Side-chain swaps in a nanobody against a DUF1844 protein

The starting design is a nanobody (VHH) of 113 residues, set against a mostly helical face of a DUF1844 domain-containing protein from a Myxococcales bacterium. All structures here are computed models, and the binding outcomes are predictions drawn from them, not measurements.

The target sequence, which may be one domain of the protein, is MTDQSKTKKSEGSSIDFSGFVLSLAQSAAIDLGDAPHKDTGKVERDLPQAKQTIDILHLLRAKTQGNLDGDETRLLDGLLYQLQISFVEAQQLKK

The starting nanobody is DVQLQASGGGSVQAGGSLRLSCVASQNISNFFMMGWYRQVPGSQRERVALIVGRLTDYAGSVEGRFTISRDNAKNSIYLQMNNLKPEDSAVYYCRAFNSGDYWGQGTQVTVSS

A model of the two together, with the target as the first chain:
């Protein structure tokens, strides 16, 4: 019949590795100008901060080598690839 | 607040197809991540398919069979599910993640042998 959950509130808020790297990727995307800031709703770039967050994701990739499942590995690798492209594009706009 | 409403679930024989829809209450063109998760009773929700910026990501178990897409004009994302298997039976939830983390109520998919 109907779903027992009738609320629009998030139910899957527990953190796992995939959720963690997604939240970091969102932070980087905000700082790259690809998403608005939560509090202001405005798009504002901060490339030094974006680079720091991307570097954290690279560090996580290095430190977790051999310990991720296939789905985690594909997600992390895909996020890093996308964020690197977005970073280069954002650098060129600032030039 | 963003409200997400998922629909399109139902019962289908193995090998069949279904298309799930998720309509958002706000403009989705600004969303960083949108996608589909599924849950079997007693298990954690598992990621099925995501759109993250220009990235599309699929769980290995559904790659080649499922396709996620978005239609910004309709504030909707879709999951086309082909060649369905009994192990695809679950409640499917849509998720959106921009400034907050939002989930839909879910839609039941049941695949019989």
């Amino acid at each position: 019949m109907t779903d027992q959950s009738k609320t629009k509130k998030s139910e899957g808020s527990s953190i796992d590795f995939s959720g963690f790297v997604l939240s970091l990727a969102q932070s980087a995307a905000i700082d790259l100008g690809d998403a608005p800031h939560k509090d202001t709703g405005k798009v504002e770039r901060d490339l030094p901060q974006a680079k720091q967050t991307i570097d954290i994701l690279h560090l996580l990739r290095a430190k977790t080598q051999g310990n991720l499942d296939g789905d985690e590995t594909r997600l992390l690798d895909g996020l890093l690839y996308q964020l690197q492209i977005s970073f280069v594009e954002a650098q060129q706009l600032k030039k | 607040d963003v409200q997400l409403q998922a629909s399109g679930g139902g019962s289908v024989q193995a090998g069949g197809s279904l298309r799930l829809s998720c309509v958002a209450s706000q403009n989705i063109s600004n969303f960083f991540m949108m996608g589909w998760y599924r849950q079997v009773p007693g298990s954690q929700r598992e990621r099925v398919a995501l759109i993250v910026g220009r990235l599309t990501d699929y769980a290995g178990s559904v790659e080649g069979r499922f396709t996620i897409s978005r239609d910004n004009a309709k504030n909707s994302i879709y999951l086309q599910m082909n060649n369905l298997k009994p192990e695809d039976s679950a409640v499917y939830y849509c998720r959106a993640f921009n400034s907050g983390d939002y989930w839909g109520q879910g839609t039941q998919v049941t695949v019989s042998s």

Numbering runs sequentially along each chain, not by an antibody scheme. The binder's CDR1 and CDR3 loops meet the target helix carrying Leu22, Gln26 and Ala29. CDR2 lies mainly along another helical stretch, from target Leu75 to Glu89, while framework residue Arg47 reaches target Ser18, Asp71 and Leu75. Each variant is built from the running best and compared with it, and every swap is in the binder.

The first variant is Asn30Phe+Phe32His, both in CDR1. Asn30 grazes target Pro36, and Phe32 rests on target Ala25, Gln26 and Ala29. The pair ranks far worse, and no reliable binding pose emerges. Polar histidine may suit the small, nonpolar alanines poorly, though either swap could be responsible.

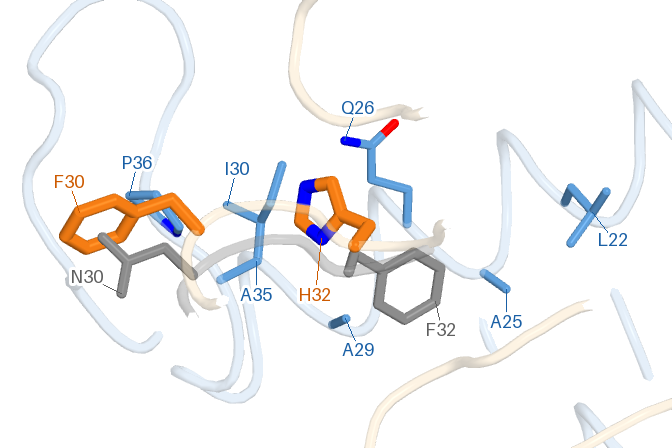
Asn30Phe+Phe32His, laid onto the earlier pose, with old side chains in gray, new ones in orange and target residues, including Ala25, Gln26, Ala29 and Pro36, in blue. Throughout, dashed lines are the polar contacts of just the one model drawn; the description keeps to bonds found in a majority of the models.

Phe32Leu+Phe97Val replaces the ring on that same patch and a CDR3 ring lying against target Leu22, Ser23 and Gln26. This variant is expected to be a weaker binder. Leu32 keeps the old contacts and adds target Leu79, but Val97 loses Ser23, and as the pose shifts, binder Met33 and Leu50 leave target Leu22. Poorer coverage of that leucine may be the cost.

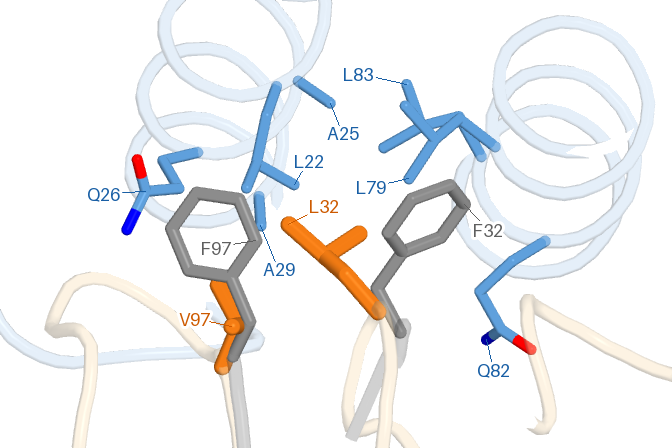
Phe32Leu+Phe97Val near target Leu22, Gln26, Ala29 and Leu79, with the old binder laid onto the new pose.

Phe32His+Tyr58Arg pairs a swap over the target's alanines with one in CDR2, where Tyr58 just brushes target Arg74. It is expected to reduce affinity greatly, and the model cannot place the binder with confidence. Histidine at 32 is again a suspect, but Arg58 could also be repelled by the target's arginine.

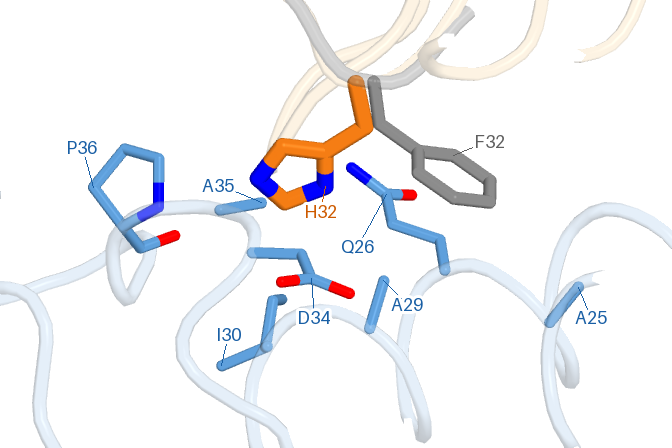
Phe32His, laid onto the earlier pose, beside target Ala25, Gln26 and Ala29.

In Arg54Glu+Asp101Thr, the outgoing CDR2 arginine forms a salt bridge with target Glu89 and a backbone hydrogen bond to target Gln82. Asp101, in CDR3, has no lasting target contact. The variant ranks far worse, with no dependable pose. A likely cause is the charge reversal, which would turn attraction to Glu89 into repulsion.

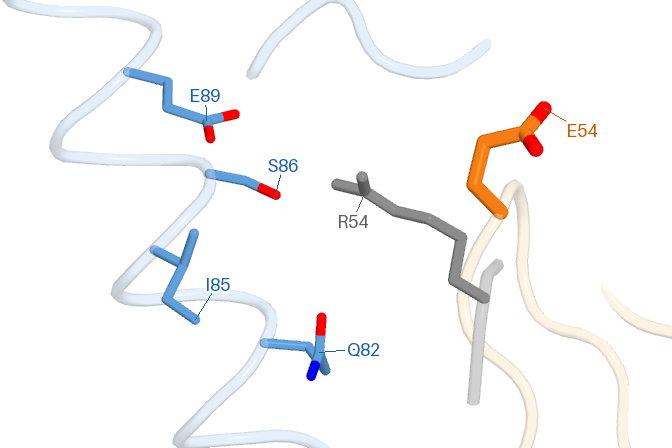
Arg54Glu with target Gln82, Ile85, Ser86 and Glu89.

Asn30Ser+Asp101Val changes two peripheral residues, whose only link to the target is Asn30's light touch on Pro36. The result is expected to be a much weaker binder. Neither new residue engages the target consistently, so the contacts do not explain the drop. The original residues might help shape their loops.

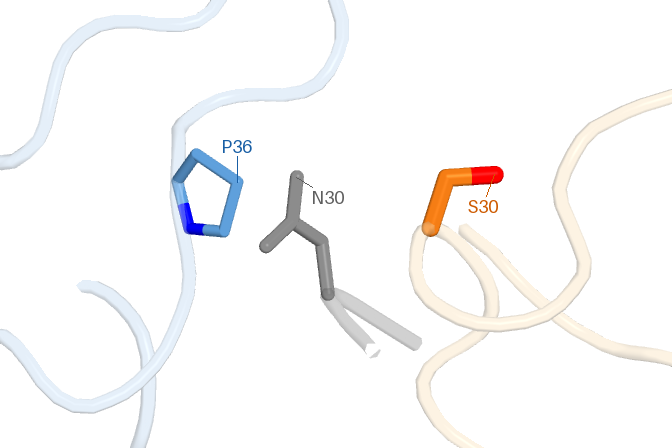
Asn30Ser beside target Pro36.

Phe32Tyr+Asn98Tyr adds a hydroxyl to the ring over the target's alanines and replaces a CDR3 asparagine whose backbone hydrogen-bonds to target Gln26. It ranks better and becomes the running best. Tyr32 stays on target Gln26 and Ala29, while Tyr98 lies against target Pro36. Aromatic rings pack well on proline, so this added contact plausibly helps, although the two swaps are not separated.

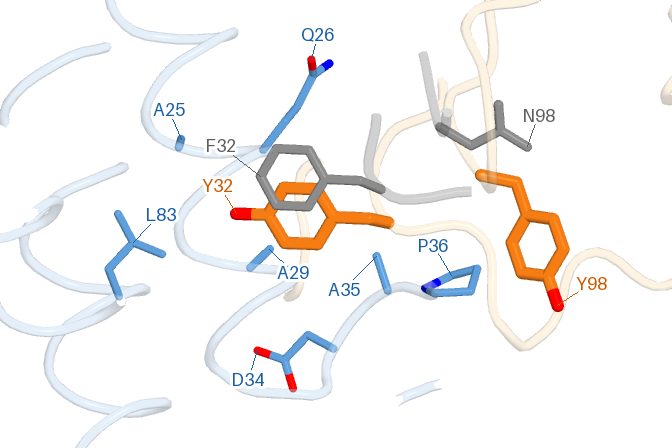
Phe32Tyr+Asn98Tyr with target Gln26, Ala29 and Pro36.

Next comes Asp57Phe+Phe97Asp. Asp57, in CDR2, sits against target Leu75, and Phe97 now rests on target Gln26. Predicted affinity is about unchanged, and the running best stays. In a shifted pose, Phe57 covers target Asp71 and Leu75, and Asp97 forms a salt bridge with target Lys38. Gains and losses may cancel, or both swaps may matter little.

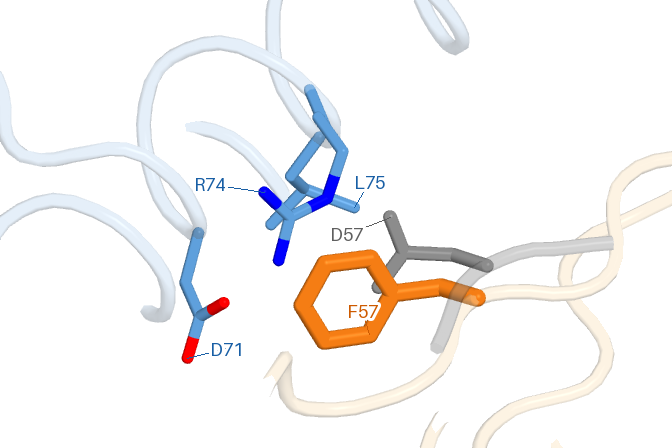
Asp57Phe with target Asp71, Arg74 and Leu75.

Leu55Val+Phe97Leu shortens the CDR2 leucine lying over target Gly78 and Leu79, and removes the ring on target Gln26. This is expected to reduce affinity. Leu97 still meets Gln26, but Val55 gives up Leu79, touching target Gly78, Tyr81 and Gln82. Glycine leaves a hollow on a helix surface, and leucine may have the right reach to fill it and meet Leu79 too.

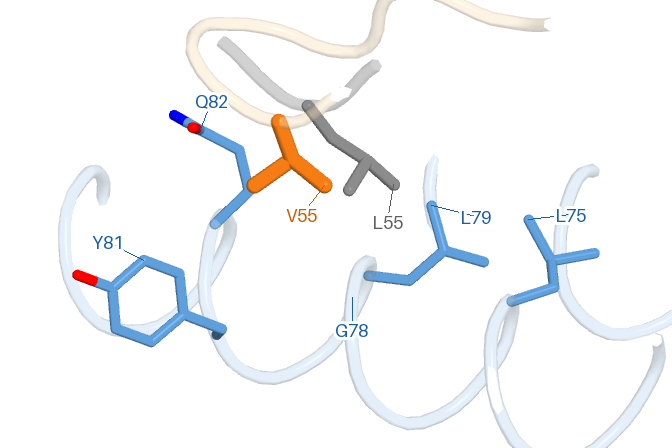
Leu55Val with target Gly78, Leu79, Tyr81 and Gln82.

Leu55His+Tyr98Ile alters the same leucine over Gly78 and Leu79, along with the tyrosine on target Pro36. It ranks far worse. The binder adopts a different pose, in which His55 only skims target Gln82 and Ile85, and Ile98 hardly reaches target Gln26. Losing both nonpolar contacts probably leaves too little to hold the earlier arrangement.

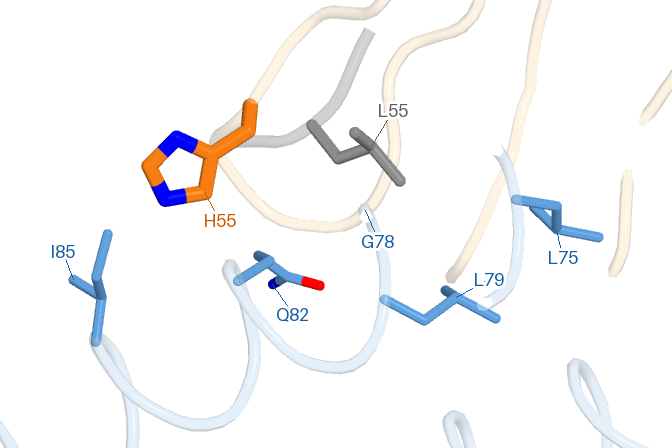
Leu55His with target Gly78, Leu79, Gln82 and Ile85.

Both swaps of Leu50Arg+Gly53Asn fall in CDR2, where Leu50 contacts target Leu22 and Gly53 lightly meets target Gln82. A much weaker binder is expected, and no convincing pose is found. Burying arginine's charge against a leucine would be costly, which may explain this, though Asn53 could contribute.

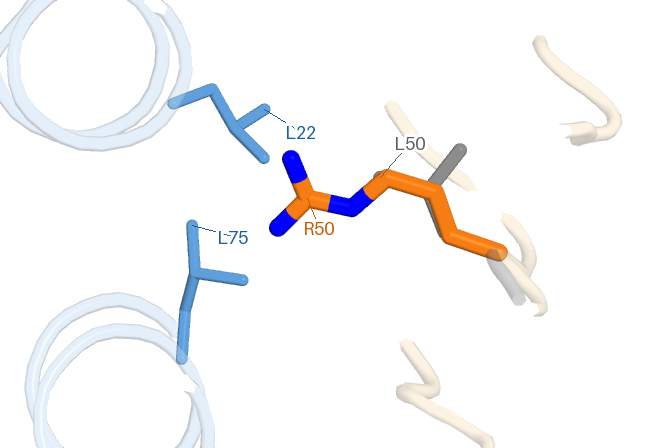
Leu50Arg, laid onto the earlier pose, near target Leu22 and Leu75.

Arg54Gly+Tyr98Asn removes the side chain that lies on target Gln82 and pairs with Glu89, and restores asparagine in place of the ring on target Pro36. It is expected to reduce affinity sharply. The pose shifts, both new residues make only glancing contact, and binder Leu50 and Val52 leave target Leu22 and Leu79. Glycine brings no repelling charge, so simply losing the arginine may be costly, though the tyrosine goes with it.

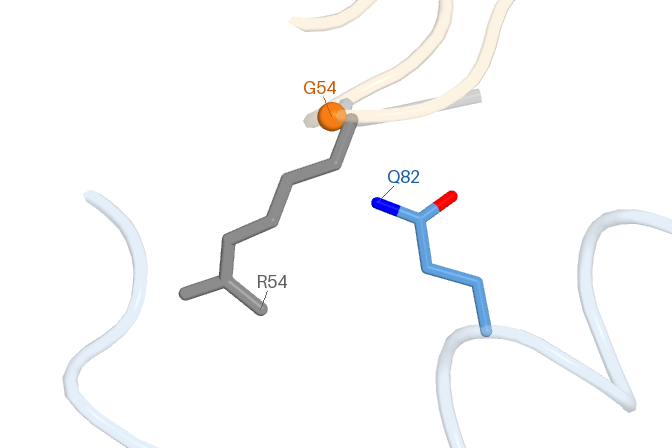
Arg54Gly near target Gln82, with the old binder laid onto the new pose.

Arg54Asp+Tyr98Asn changes the same partners of target Glu89 and Pro36, this time with an acid at 54. It also ranks far worse. The pose moves, leaving Asp54 scarcely in contact with target Gln82 and Asn98 with target Gln26. Acidic or neutral, no replacement at 54 keeps the salt bridge, which suggests that this site favors a long, positive side chain.

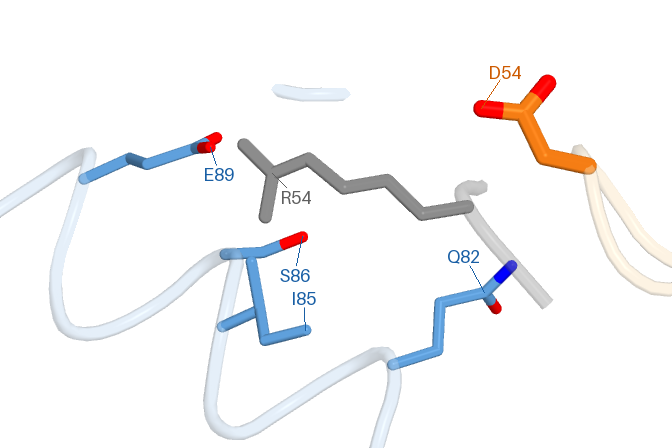
Asp54 in place of arginine (Arg54Asp), with target Gln82, Ser86 and Glu89.

With Asp57Met+Phe97Asn, the residues resting on target Leu75 and Gln26 change again. The variant is expected to bind much more weakly. Met57 contacts target Arg74 and Leu75, and Asn97 hydrogen-bonds to Gln26, while binder Arg47 loses its hydrogen bond to target Ser18 and Arg54 comes off target Gln82. These modest changes do not readily account for so large a fall.

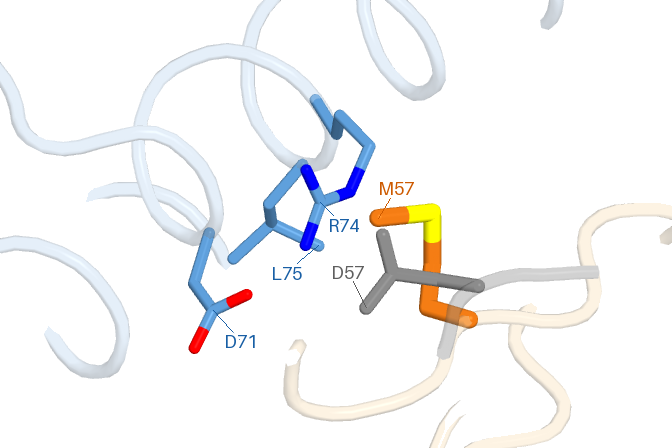
Asp57Met with target Asp71, Arg74 and Leu75.

Gly53Leu+Phe97Ser adds bulk where glycine grazes target Gln82 and removes it where phenylalanine rests on target Gln26. The pair is expected to enhance affinity and is carried forward as the running best. Leu53 lightly touches target Ala29, Asp34 and Gln82, and Ser97 only brushes Gln26. The benefit may come from the accompanying shift in pose, in which binder Tyr32 hydrogen-bonds to the backbone of target Leu22 and Gln26, and Arg54 to target Ser86.

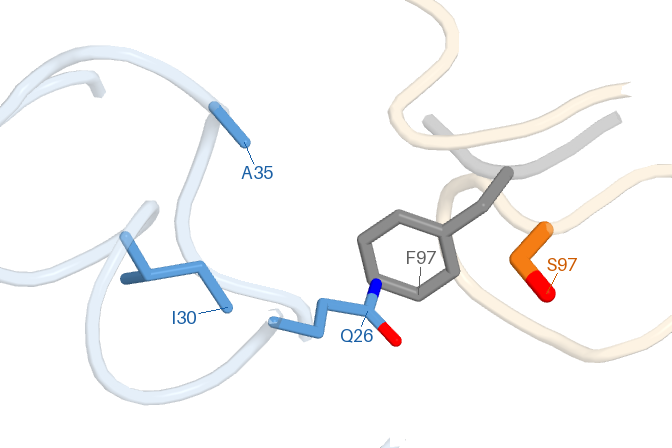
Phe97Ser with target Gln26, Ile30 and Ala35.

Leu53Lys+Ser97Asp puts charges at those two lightly contacting positions, near target Asp34 and Gln26 respectively. It ranks worse. Lys53 forms salt bridges with target Asp34 and Glu89, and Asp97 hydrogen-bonds to Gln26, but the pose shifts, Tyr32 loses its hydrogen bonds and binder Val52 leaves target Leu22. Charged groups must shed water to pair up, and the new bonds may not repay that cost and the lost contacts.

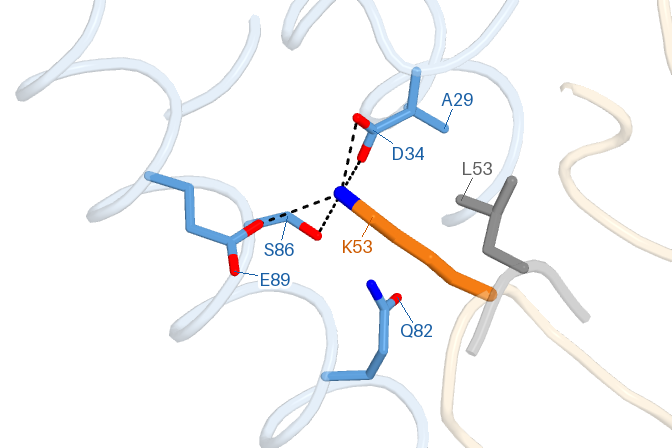
Leu53Lys with target Asp34, Gln82, Ser86 and Glu89.

Asn30His+Arg54Glu replaces the asparagine skimming target Pro36 and the arginine now bonded to target Ser86 and Glu89. A large loss of affinity is expected, and the binder's placement becomes uncertain. Repulsion from Glu89 again fits, although every variant that changes Asn30 also fares badly.

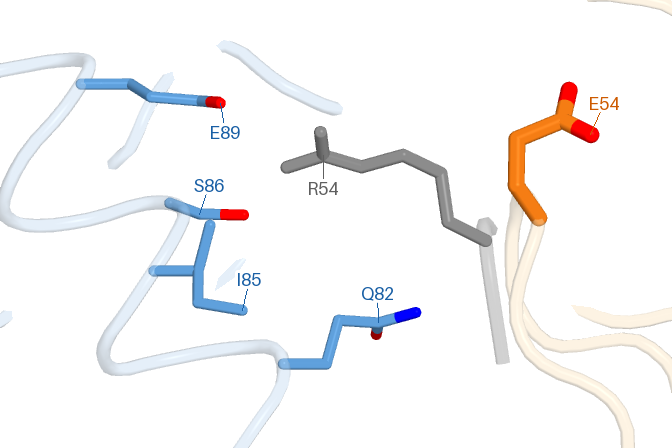
Arg54Glu, laid onto the earlier pose, with target Gln82, Ser86 and Glu89.

Tyr32Phe+Asp57Trp takes the hydroxyl off the ring that hydrogen-bonds to the backbone of target Leu22 and Gln26, and replaces the aspartate on target Leu75. It is expected to be a stronger binder and becomes the running best. Phe32 still covers target Ala25, Gln26 and Ala29. Trp57 spreads over target Asp71, Arg74 and Leu75 and hydrogen-bonds to Asp71's backbone. As the pose shifts, binder Met33 contacts target Leu22, and Arg47 lets go of Asp71 and Leu75 and pairs with target Asp16. Tryptophan offers both a broad surface and a ring NH, which may be why this variant gains where those with phenylalanine or methionine at 57 do not, though their partner swaps differ.

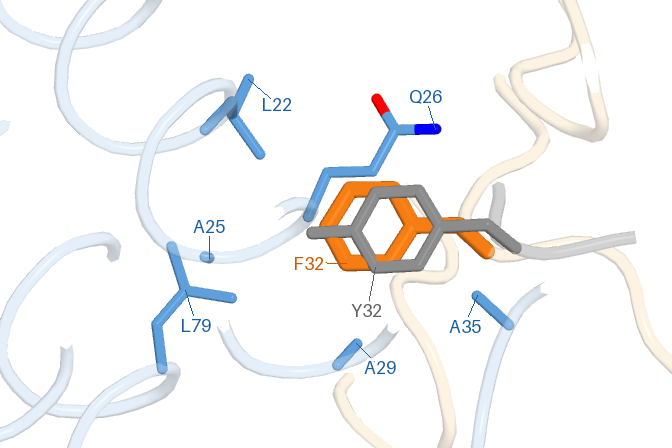
Tyr32Phe with target Leu22, Ala25, Gln26 and Ala29.

That variant is the best overall. It ranks far better than the start, and its interface is modeled with confidence. With position 32 back to phenylalanine, the net change is Gly53Leu+Asp57Trp+Phe97Ser+Asn98Tyr.

The final sequence is DVQLQASGGGSVQAGGSLRLSCVASQNISNFFMMGWYRQVPGSQRERVALIVLRLTWYAGSVEGRFTISRDNAKNSIYLQMNNLKPEDSAVYYCRASYSGDYWGQGTQVTVSS

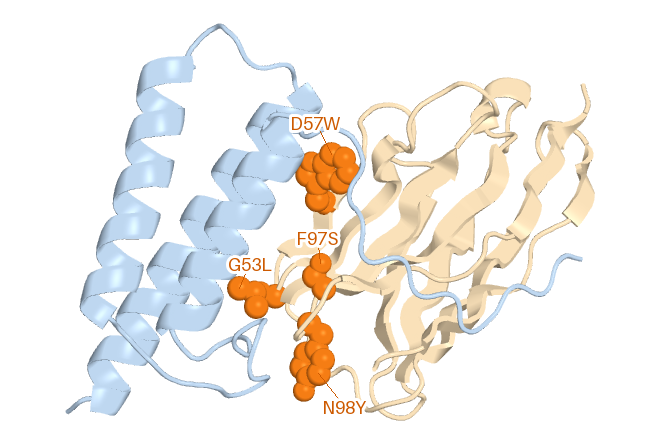
The whole final complex, with the target in pale blue, the binder in pale orange and side chains that differ from the start as orange spheres.

Because the swaps come in pairs, preferences at single positions remain inferences. The predictions favor nonpolar cover for the target's helices: phenylalanine or tyrosine at binder position 32 over Ala29 and its neighbors, Met33 and Val52 on target Leu22, and Leu55 over target Gly78 and Leu79. Around this core, they favor Arg54 facing target Glu89, Trp57 across target Asp71, Arg74 and Leu75, and Tyr98 on target Pro36, along with leucine at 53 paired with a small serine at 97. Framework Arg47 adds a salt bridge to target Asp16.

The predictions disfavor histidine or leucine at binder position 32, arginine at 50, an acid or glycine at 54, and valine or histidine at 55. Binder Asn30 and Asp101 seem best left alone, despite their minimal contact with the target. Extra salt bridges appear to be a poor trade when they pull the binder off the target's nonpolar patches.